Side-chain swaps in an antibody Fv against a Spirochaetaceae cation transport ATPase

Target, possibly a single domain of the ATPase: MNNERTTAILDVDGATCTSCVYTIEHVGKRIKGVNDVYVDRASHQIQLDYDGNPDTVEKLITVVQRIGYNARLQQ

Starting Fv: VH: QVQLQQSGAEVMKPGASVKISCKGTGYTFTYYANEWVKQRPGHGLERIGEIYPEFGVTNYNEKFRGKATFTADKSSKTAYMQLSSLTSEDSAVYYCARKQFGSSHVIYWGQGTSVTVSS VL: DVLMTQTPLSLPVSLGDQASISCRSSQSLVYSDGNKDFEWYLQKPGQSPKLLIYKASNRASGVPDRFSGSGSGTDFTLKISRVEAEDLGVYYCFQSYYAPPTFGGGTKLEIK

Predicted structure:
């Protein structure tokens, strides 16, 4: 059963480059509990489809930091 | 102070391989991609690609796939580029570089490493 | 790949002249959000390249106000209002909007 999905939006500080987007999406998809990661460059946001675990969000924020950008969960 | 210190000039024979180093100091090494740029006289600047040391992810300009290989050593805070099967076309100055945090633009450059491939 | 065409290839000037360098991309570099991943770099003789202008018009830290960048879409311009000796070197435009990121061929600013 694979249709229980939680969506989160993260705001990204700064403009991401094409290789940064690729790296965020590919590394982010390998985090345990992540189903998909999509970077919307136009809105400066990351759309996260995940298991709903707050630790999964924190791991994605850390990944984004290690690529060169701050991100925070949209509240 | 952010500094990128590259290894010294290399004179190589055709067909050999060379490995250029780039040590990053004054910042957290694993927080940034290490970028590589080639400059050949008369041909300007060409971006080769990058490595993200934290993740081991590499992105190559397709022109350089198979020619250049990126690695990084987190403990020594050093990125490497190996150039294989050297020809005269590989004679150039090679730069490592790093972007500013939170942006796409490059502000930190190494001093360059001259590679000369002579017959 | 996005082709970045700079003109002129060589720009001989006298000190104190105005200078204008053009860069044309083969594809638009302006996204729907107004983002412009377009930069100018200067490489002085014997030195590494240095960032002058980012996002088409923003001066990098420490860059004198005699440098100005403008443009949108496919056409971008760097202007120097009064050329000084320290401005001599090769100017490169650069885009990172499309993969792979690409440089222009360079414009050498030199004394007549």
């Amino acid at each position: 059963m694979n249709n229980e999905r939680t969506t989160a939006i993260l705001d990204v500080d700064g403009a991401t480059c094409t290789s940064c987007v690729y790296t965020i999406e590919h590394v982010g998809k390998r985090i345990k509990g992540v189903n998909d990661v999509y970077v919307d460059r136009a809105s400066h946001q990351i759309q996260l489809d995940y298991d709903g675990n707050p630790d999964t969000v924190e791991k994605l924020i850390t990944v984004v930091q290690r690529i060169g950008y701050n991100a925070r969960l949209q509240q | 102070q952010v500094q990128l210190q590259q290894s010294g000039a290399e004179v190589m024979k055709p067909g050999a391989s060379v490995k250029i180093s780039c040590k990053g100091t004054g910042y957290t090494f694993t927080y940034y991609a290490n970028e590589w740029v080639k400059q050949r006289p008369g041909h300007g600047l060409e971006r080769i690609g990058e490595i993200y040391p934290e993740f081991g992810v590499t992105n190559y300009n397709e022109k350089f796939r198979g020619k250049a290989t990126f690695t990084a050593d987190k403990s020594s805070k050093t990125a490497y580029m190996q150039l294989s099967s050297l020809t005269s076309e590989d004679s150039a100055v090679y730069y490592c570089a790093r972007k500013q945090f939170g942006s796409s633009h490059v502000i930190y450059w190494g001093q360059g490493t001259s590679v000369t491939v002579s017959s | 790949d996005v082709l970045m065409t700079q003109t002129p290839l060589s720009l001989p000037v006298s000190l104190g002249d105005q200078a204008s360098i053009s860069c044309r991309s083969s594809q638009s570099l302006v996204y729907s959000d107004g983002n412009k991943d377009f930069e100018w770099y200067l490489q002085k003789p014997g030195q590494s390249p240095k960032l002058l202008i980012y996002k088409a018009s923003n001066r990098a830290s420490g860059v004198p106000d005699r440098f100005s960048g403008s443009g949108s879409g496919t056409d971008f311009t760097l202007k120097i209002s009064r050329v000084e000796a320290e401005d001599l070197g090769v100017y490169y435009c650069f885009q990172s909007y499309y993969a792979p990121p690409t440089f222009g061929g360079g414009t050498k600013l030199e004394i007549k």

Numbering runs sequentially along each chain, not by an antibody scheme. Binder residues carry VH or VL, and all others are the target's. Every structure and binding outcome here is a computer prediction, not a measurement.

The site spans the helix running from Thr18 to Arg30, the loop before it, a patch around Arg41, and the end of another helix, from Val63 to Ile67, which leads into Gly68 and Tyr69. At the start, CDR-H2 lies across Thr23, Val27, Val63, Arg66 and Ile67, CDR-H3 meets Gly68 and Tyr69, and VL reaches Thr18 and Arg41. Each step is compared with the parent sequence, the best design so far.

Step 1. VH A33Y enlarges a CDR-H1 alanine that has no steady target contact. The variant is predicted to be about as good a binder as the parent sequence, and is not kept. The tyrosine rests against Ser19 and hydrogen-bonds to its backbone and to Thr23. However, VH Tyr52 and VH Asn59 lose contacts with Thr23, so gains and losses may cancel.

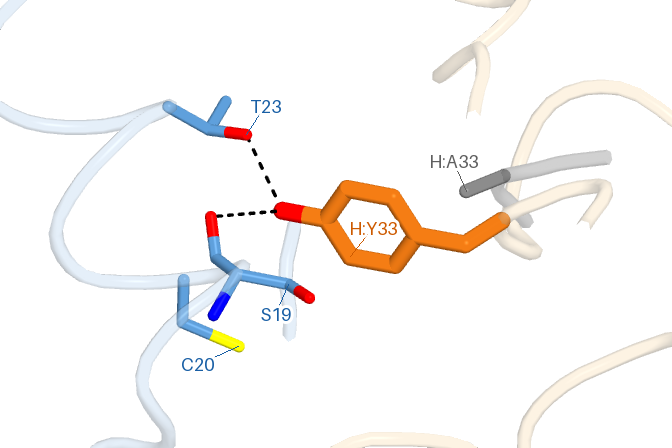
VH A33Y near Ser19, Cys20 and Thr23, with the old binder laid onto the new pose, the old side chain gray, the new one orange and target residues blue. Each close-up shows one of several predicted models, with close polar atoms joined by dashes; only those that persist from model to model count as bonds in the text.

Step 2. VH Y31L + VH F101W replaces a tyrosine hydrogen-bonded to Arg66 and a phenylalanine lying against Gly68, Tyr69 and Asn70. Versus the parent sequence, this variant is probably a far weaker binder, and it is dropped. No reliable pose emerges. Leucine lacks the hydroxyl and tryptophan needs more room, but neither swap can be singled out.

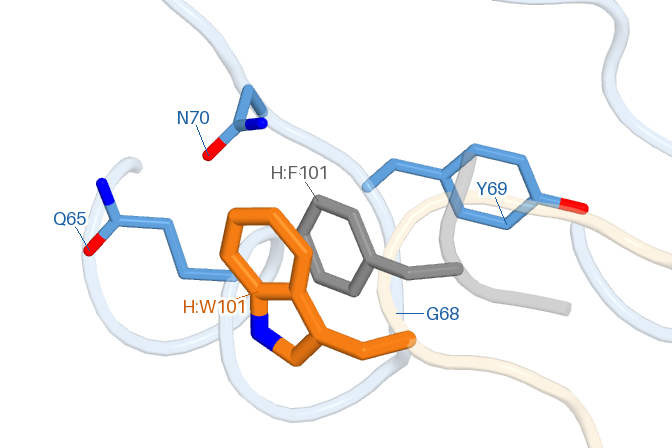
VH F101W with Gln65, Gly68, Tyr69 and Asn70.

Step 3. VL P101F puts an aromatic ring in place of a CDR-L3 proline with no lasting target contact. Following the swap, the complex shows severely impaired predicted binding, so the parent sequence stays. The model cannot place the binder with confidence, which leaves no contacts to explain the result.

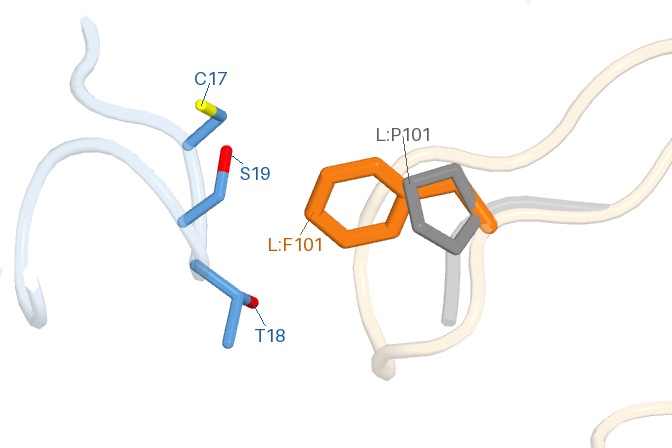
VL P101F near Cys17, Thr18 and Ser19, with the variant laid onto the earlier design's pose.

Step 4. VH E54T + VL Y31E changes a glutamate resting on Arg66 and a tyrosine with no steady contact. Once these swaps are made, the binder is expected to grip more loosely, and they are discarded. VL Glu31 forms a salt bridge with Arg41, but VH Thr54 only grazes Arg66, and VH Tyr31 loses its hydrogen bond there. The loss at Arg66 may outweigh the new charge pair.

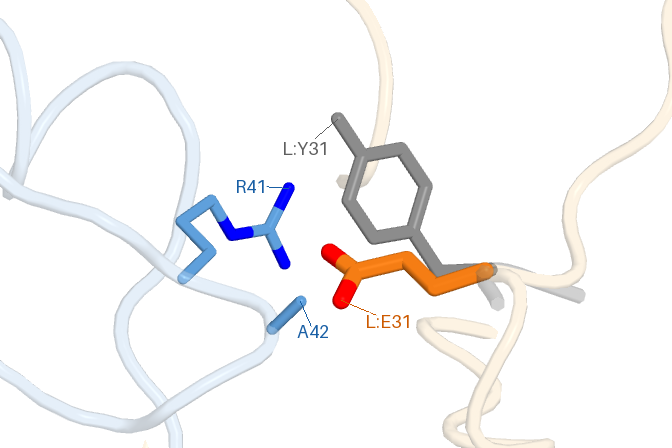
VL Y31E with Arg41 and Ala42.

Step 5. VH Y52F + VL Y31L removes the hydroxyl from a ring touching Thr23 and Ile67, and again replaces the uninvolved VL tyrosine. With this pair, the modelled grip is about the same, and the parent sequence stands. VH Phe52 keeps the same contacts and VL Leu31 makes no steady ones, suggesting that the hydroxyl adds little.

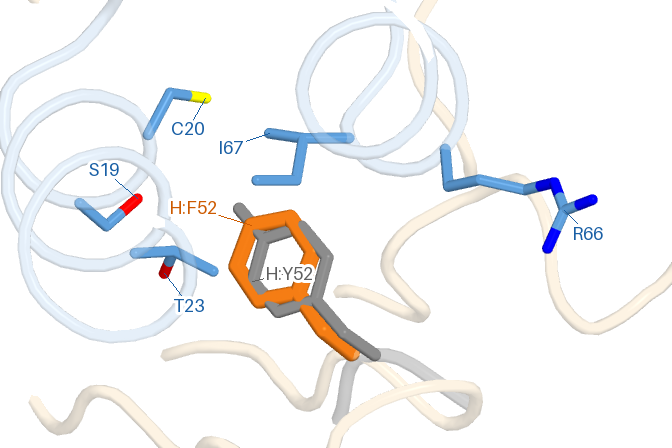
VH Y52F with Ser19, Cys20, Thr23, Arg66 and Ile67.

Step 6. VL N35D + VL Y98R puts charges at positions that only brush Ala15 and Thr18, respectively. Predicted binding is essentially unaltered, and neither swap is kept. The aspartate skims His44 and the arginine skims Thr18. Neither finds a salt-bridge partner, which probably explains the lack of effect.

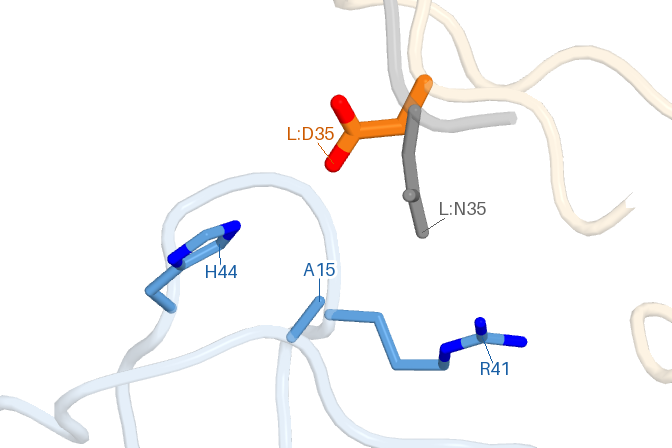
VL N35D with Ala15, Arg41 and His44.

Step 7. VH Y52F + VH S104Y again changes the ring on Thr23 and Ile67, and enlarges a serine lightly touching Ala15, Cys17 and Tyr69. The variant is predicted to be a worse binder than the parent sequence, and is set aside. VH Phe52 holds its contacts and VH Tyr104 reaches Ala15, but VH Phe55 leaves Ile67 and VH Asn59 loses its bond to Thr23. Given step 5, the bulk at VH 104 is the likelier cause, though it is not tested alone.

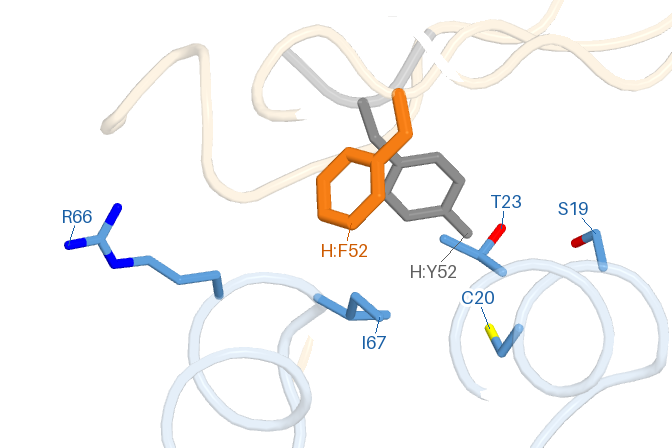
VH Y52F with Ser19, Cys20, Thr23, Arg66 and Ile67.

Step 8. VH F101P replaces the CDR-H3 ring that lies against Gly68, Tyr69 and Asn70. This variant is probably the stronger binder, and it becomes the parent sequence. The proline hardly reaches Ile67 and Gly68, and some contacts with Arg66 and Ser19 disappear. Meanwhile, VH Val57, VH Thr58 and VH Asn59 engage Tyr22. A smaller, stiffer residue may let the Fv settle differently, so the benefit seems to arise away from the swap.

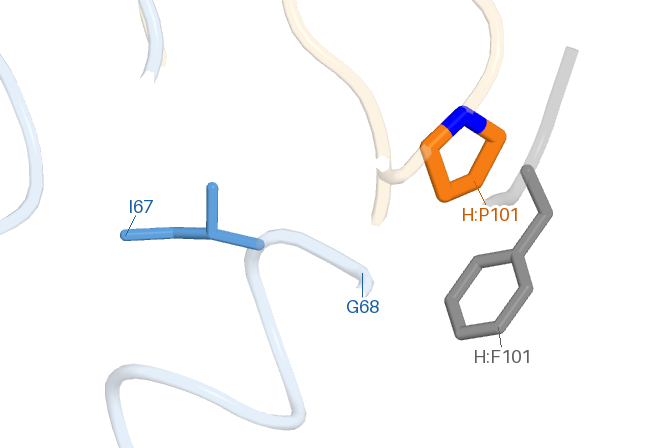
VH F101P near Ile67 and Gly68, with the old binder laid onto the new pose.

Step 9. VH F55L shrinks a side chain that sits against Val27 and Ile67, in a residue that also makes a backbone hydrogen bond with Arg30. The modelled complex shows greatly impaired binding, and the phenylalanine stays. Leucine leans on Arg66 instead, and VH Val57 and VH Thr58 let go of Tyr22. Being hydrophobic is apparently not enough: the broad ring seems to anchor CDR-H2 between the helices.

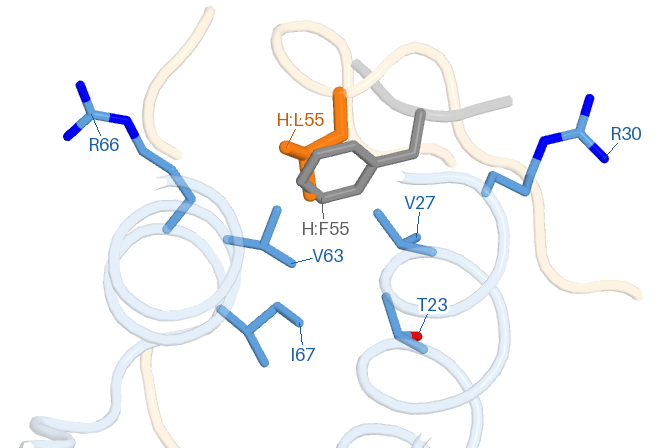
VH F55L with Thr23, Val27, Arg30, Val63, Arg66 and Ile67.

Step 10. VH A33Y + VH G56D changes the alanine, still without steady contact, and a glycine at the edge of Arg30. Once both are made, the binder is expected to grip more tightly, and this is the new parent sequence. VH Tyr33 engages Ser19 and Thr23 as in step 1, and VH Asp56 makes a backbone hydrogen bond with Arg30. VH Glu50 regains Ser19 and VH Phe55 regains Arg66. The tyrosine alone was neutral earlier, so the gain could reflect the aspartate, the proline now at VH 101, or the combination.

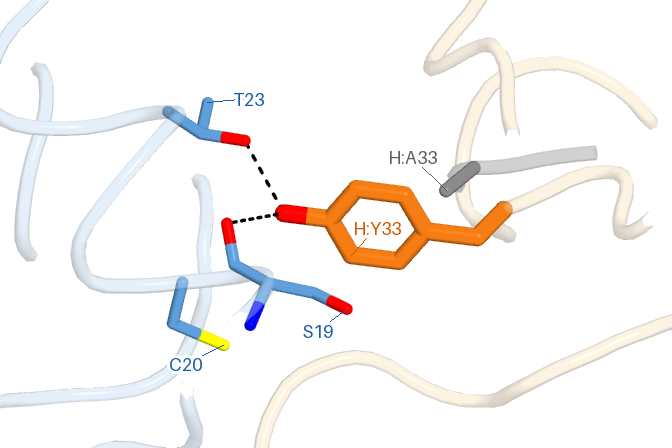
VH A33Y with Ser19, Cys20 and Thr23.

Step 11. VH Y52L + VL Y97H replaces a ring now only skimming Thr23, Arg66 and Ile67, and another that rests on Arg41 and makes backbone hydrogen bonds with it and Thr18. The predicted grip is about the same, and the pair is not carried forward. The leucine stays marginal, while the histidine keeps only the Thr18 bond. VL Tyr31 now meets Arg41, perhaps compensating.

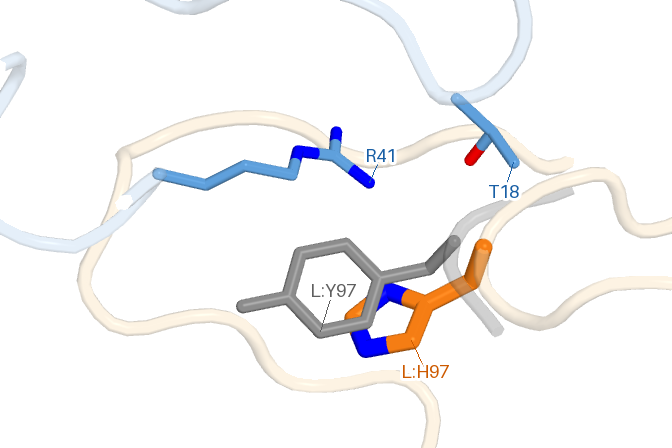
VL Y97H with Thr18 and Arg41.

Step 12. VH Y33N + VL N35Y changes the tyrosine spanning Ser19 and Thr23, and an asparagine just brushing Ala15. Following these swaps, predicted binding is reduced, so the parent sequence remains. VH Asn33 still bonds to Thr23 but misses Ser19, and VH Phe55 slips off Val63 and Arg66. VL Tyr35 gains Ala15. The shorter reach at VH 33 is a plausible cause.

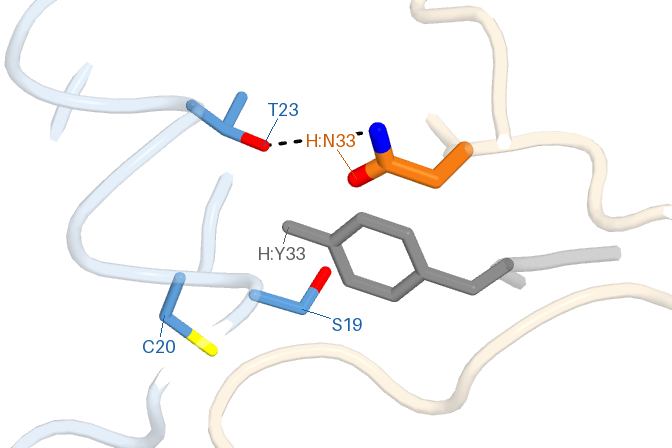
VH Y33N with Ser19, Cys20 and Thr23.

Step 13. VH E50S + VH F55G shortens the glutamate bonded to Ser19 and removes the ring nestled among Val27, Val63, Arg66 and Ile67. The variant is predicted to be a much worse binder, and is rejected. It has no dependable pose. After step 9, losing the ring seems explanation enough, though the glutamate's share is unknown.

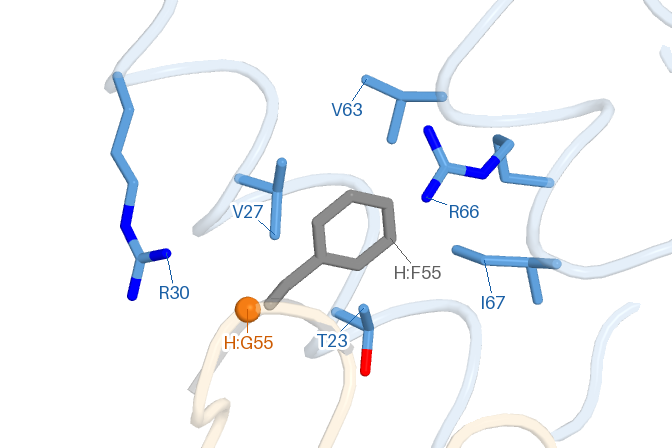
VH F55G near Thr23, Val27, Arg30, Val63, Arg66 and Ile67, with the variant laid onto the earlier design's pose.

Step 14. VH G102K + VL P101F replaces a glycine grazing Cys17, Cys20 and Tyr69, and the VL proline that has no steady contact. Versus the parent sequence, this is probably the stronger binder, and both swaps are kept. The lysine lies along Gly68 and Tyr69 and hydrogen-bonds to the Gly68 backbone, while the phenylalanine covers Thr18. Credit cannot be divided. The same VL swap was very damaging in step 3, so its effect apparently depends on the surrounding sequence.

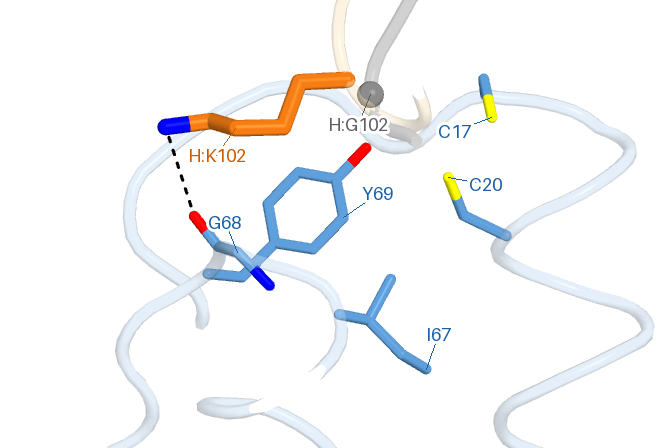
VH G102K with Cys17, Cys20, Ile67, Gly68 and Tyr69.

Step 15. VL A99L enlarges an alanine that no longer has steady target contact. The complex shows essentially unchanged predicted binding, and the alanine stays. Leucine does reach Thr18, but VL Phe101 already covers that residue, so further packing may add little.

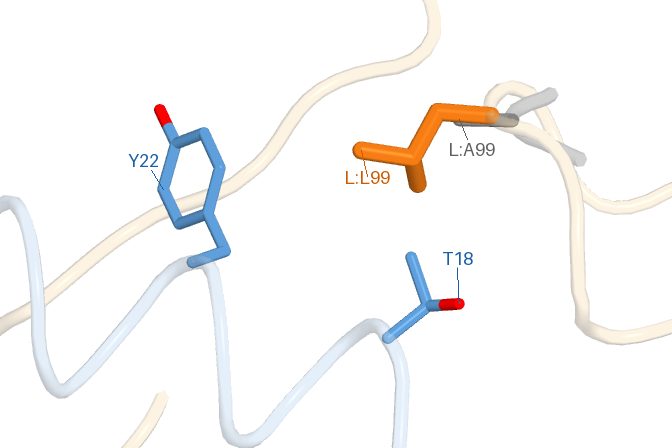
VL A99L with Thr18 and Tyr22.

Step 16. VH S103G trims a serine that bonded to Tyr69 at the start but now makes no lasting contact. The binder is expected to grip about as tightly as the parent sequence, which is retained. Glycine makes no steady contact either, consistent with a position now outside the interface.

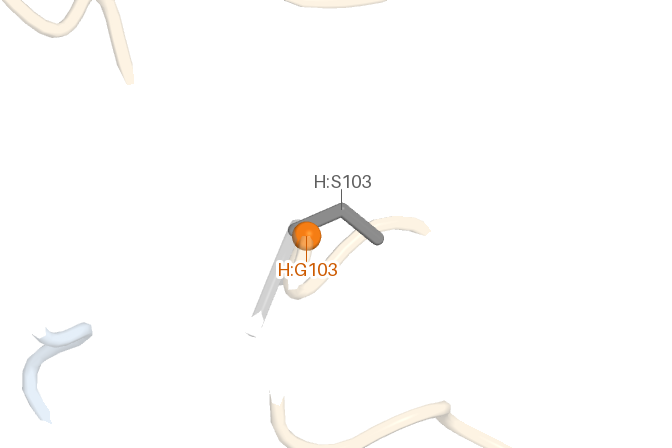
VH S103G, with no target residue close enough to be drawn.

Step 17. VH T58S + VL Y31L changes a threonine whose backbone bonds to Tyr22, and a tyrosine without steady contact. The modelled grip is about the same, and neither swap is adopted. Serine preserves the bond, as one would expect when the main chain makes it, and the leucine stays uninvolved.

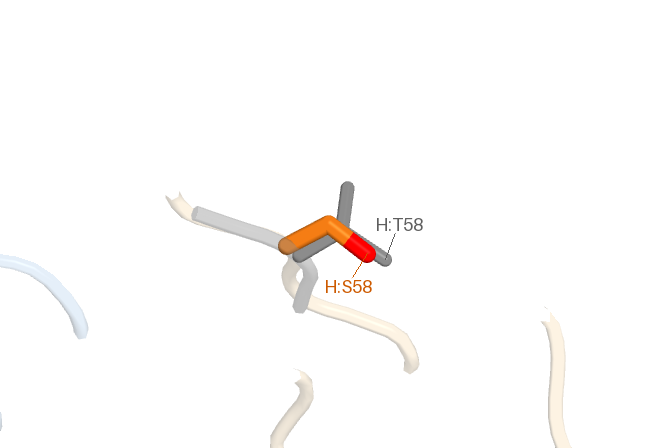
VH T58S, with no target residue close enough to be drawn.

Step 18. VL N35Y enlarges an asparagine on the fringe of Ala15, Thr16 and Arg41. Predicted binding is about unaltered, and the parent sequence stands. The tyrosine finds no steady partner. This points further toward VH Y33N as the cause of the loss in step 12, although the parent sequence has changed since.

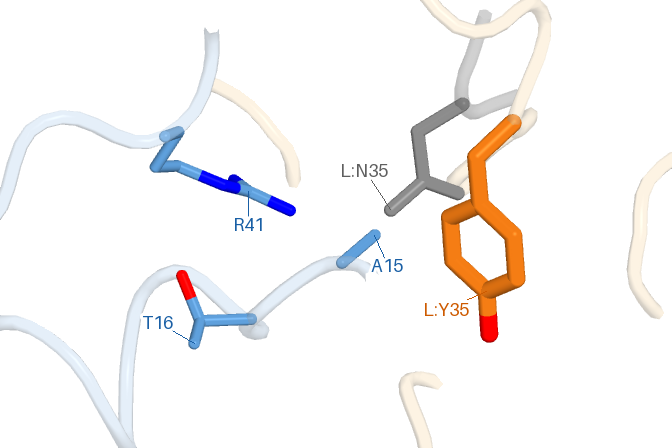
VL N35Y with Ala15, Thr16 and Arg41.

The best design comes from step 14 and carries VH A33Y + VH G56D + VH F101P + VH G102K + VL P101F. It is predicted to bind far better than the starting Fv, with a confidently modelled interface.

Final Fv: VH: QVQLQQSGAEVMKPGASVKISCKGTGYTFTYYYNEWVKQRPGHGLERIGEIYPEFDVTNYNEKFRGKATFTADKSSKTAYMQLSSLTSEDSAVYYCARKQPKSSHVIYWGQGTSVTVSS VL: DVLMTQTPLSLPVSLGDQASISCRSSQSLVYSDGNKDFEWYLQKPGQSPKLLIYKASNRASGVPDRFSGSGSGTDFTLKISRVEAEDLGVYYCFQSYYAPFTFGGGTKLEIK

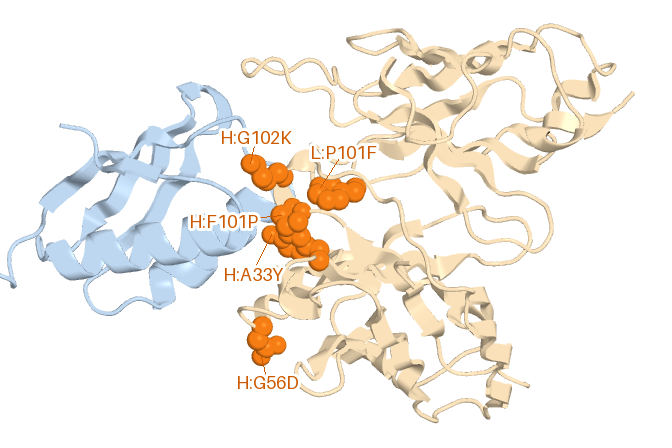
The whole final complex, with the target pale blue, the binder pale orange and side chains that differ from the start as orange spheres.

The predictions most clearly favor an aromatic ring at VH 55, filling the patch formed by Val27, Val63, Arg66 and Ile67. Beside it, they favor a glutamate at VH 54 to pair with Arg66. On the other helix, VH Tyr33 has the length and hydroxyl to span Ser19 and Thr23, VH Glu50 and VH Lys99 hydrogen-bond to Ser19, and VH 57 to 59 hold Tyr22. In CDR-H3, the favored design has a compact proline at VH 101 and a long lysine at VH 102 reaching Gly68 and Tyr69. VL Asp33 and VL Asp37 supply negative charge for Arg41, and VL Tyr97 and VL Phe101 meet Thr18, although that phenylalanine is favored only alongside the VH swaps.

The predictions argue against shrinking VH 55 and, less certainly because the swaps came in pairs, against shortening VH Tyr33 or VH Glu54 or adding bulk at VH 104. VH 52, 58 and 103 and VL 31, 35, 98 and 99 look tolerant but offer no clear gain. A new contact at the rim is not favored when it comes with lost contacts around Arg66 and Ile67.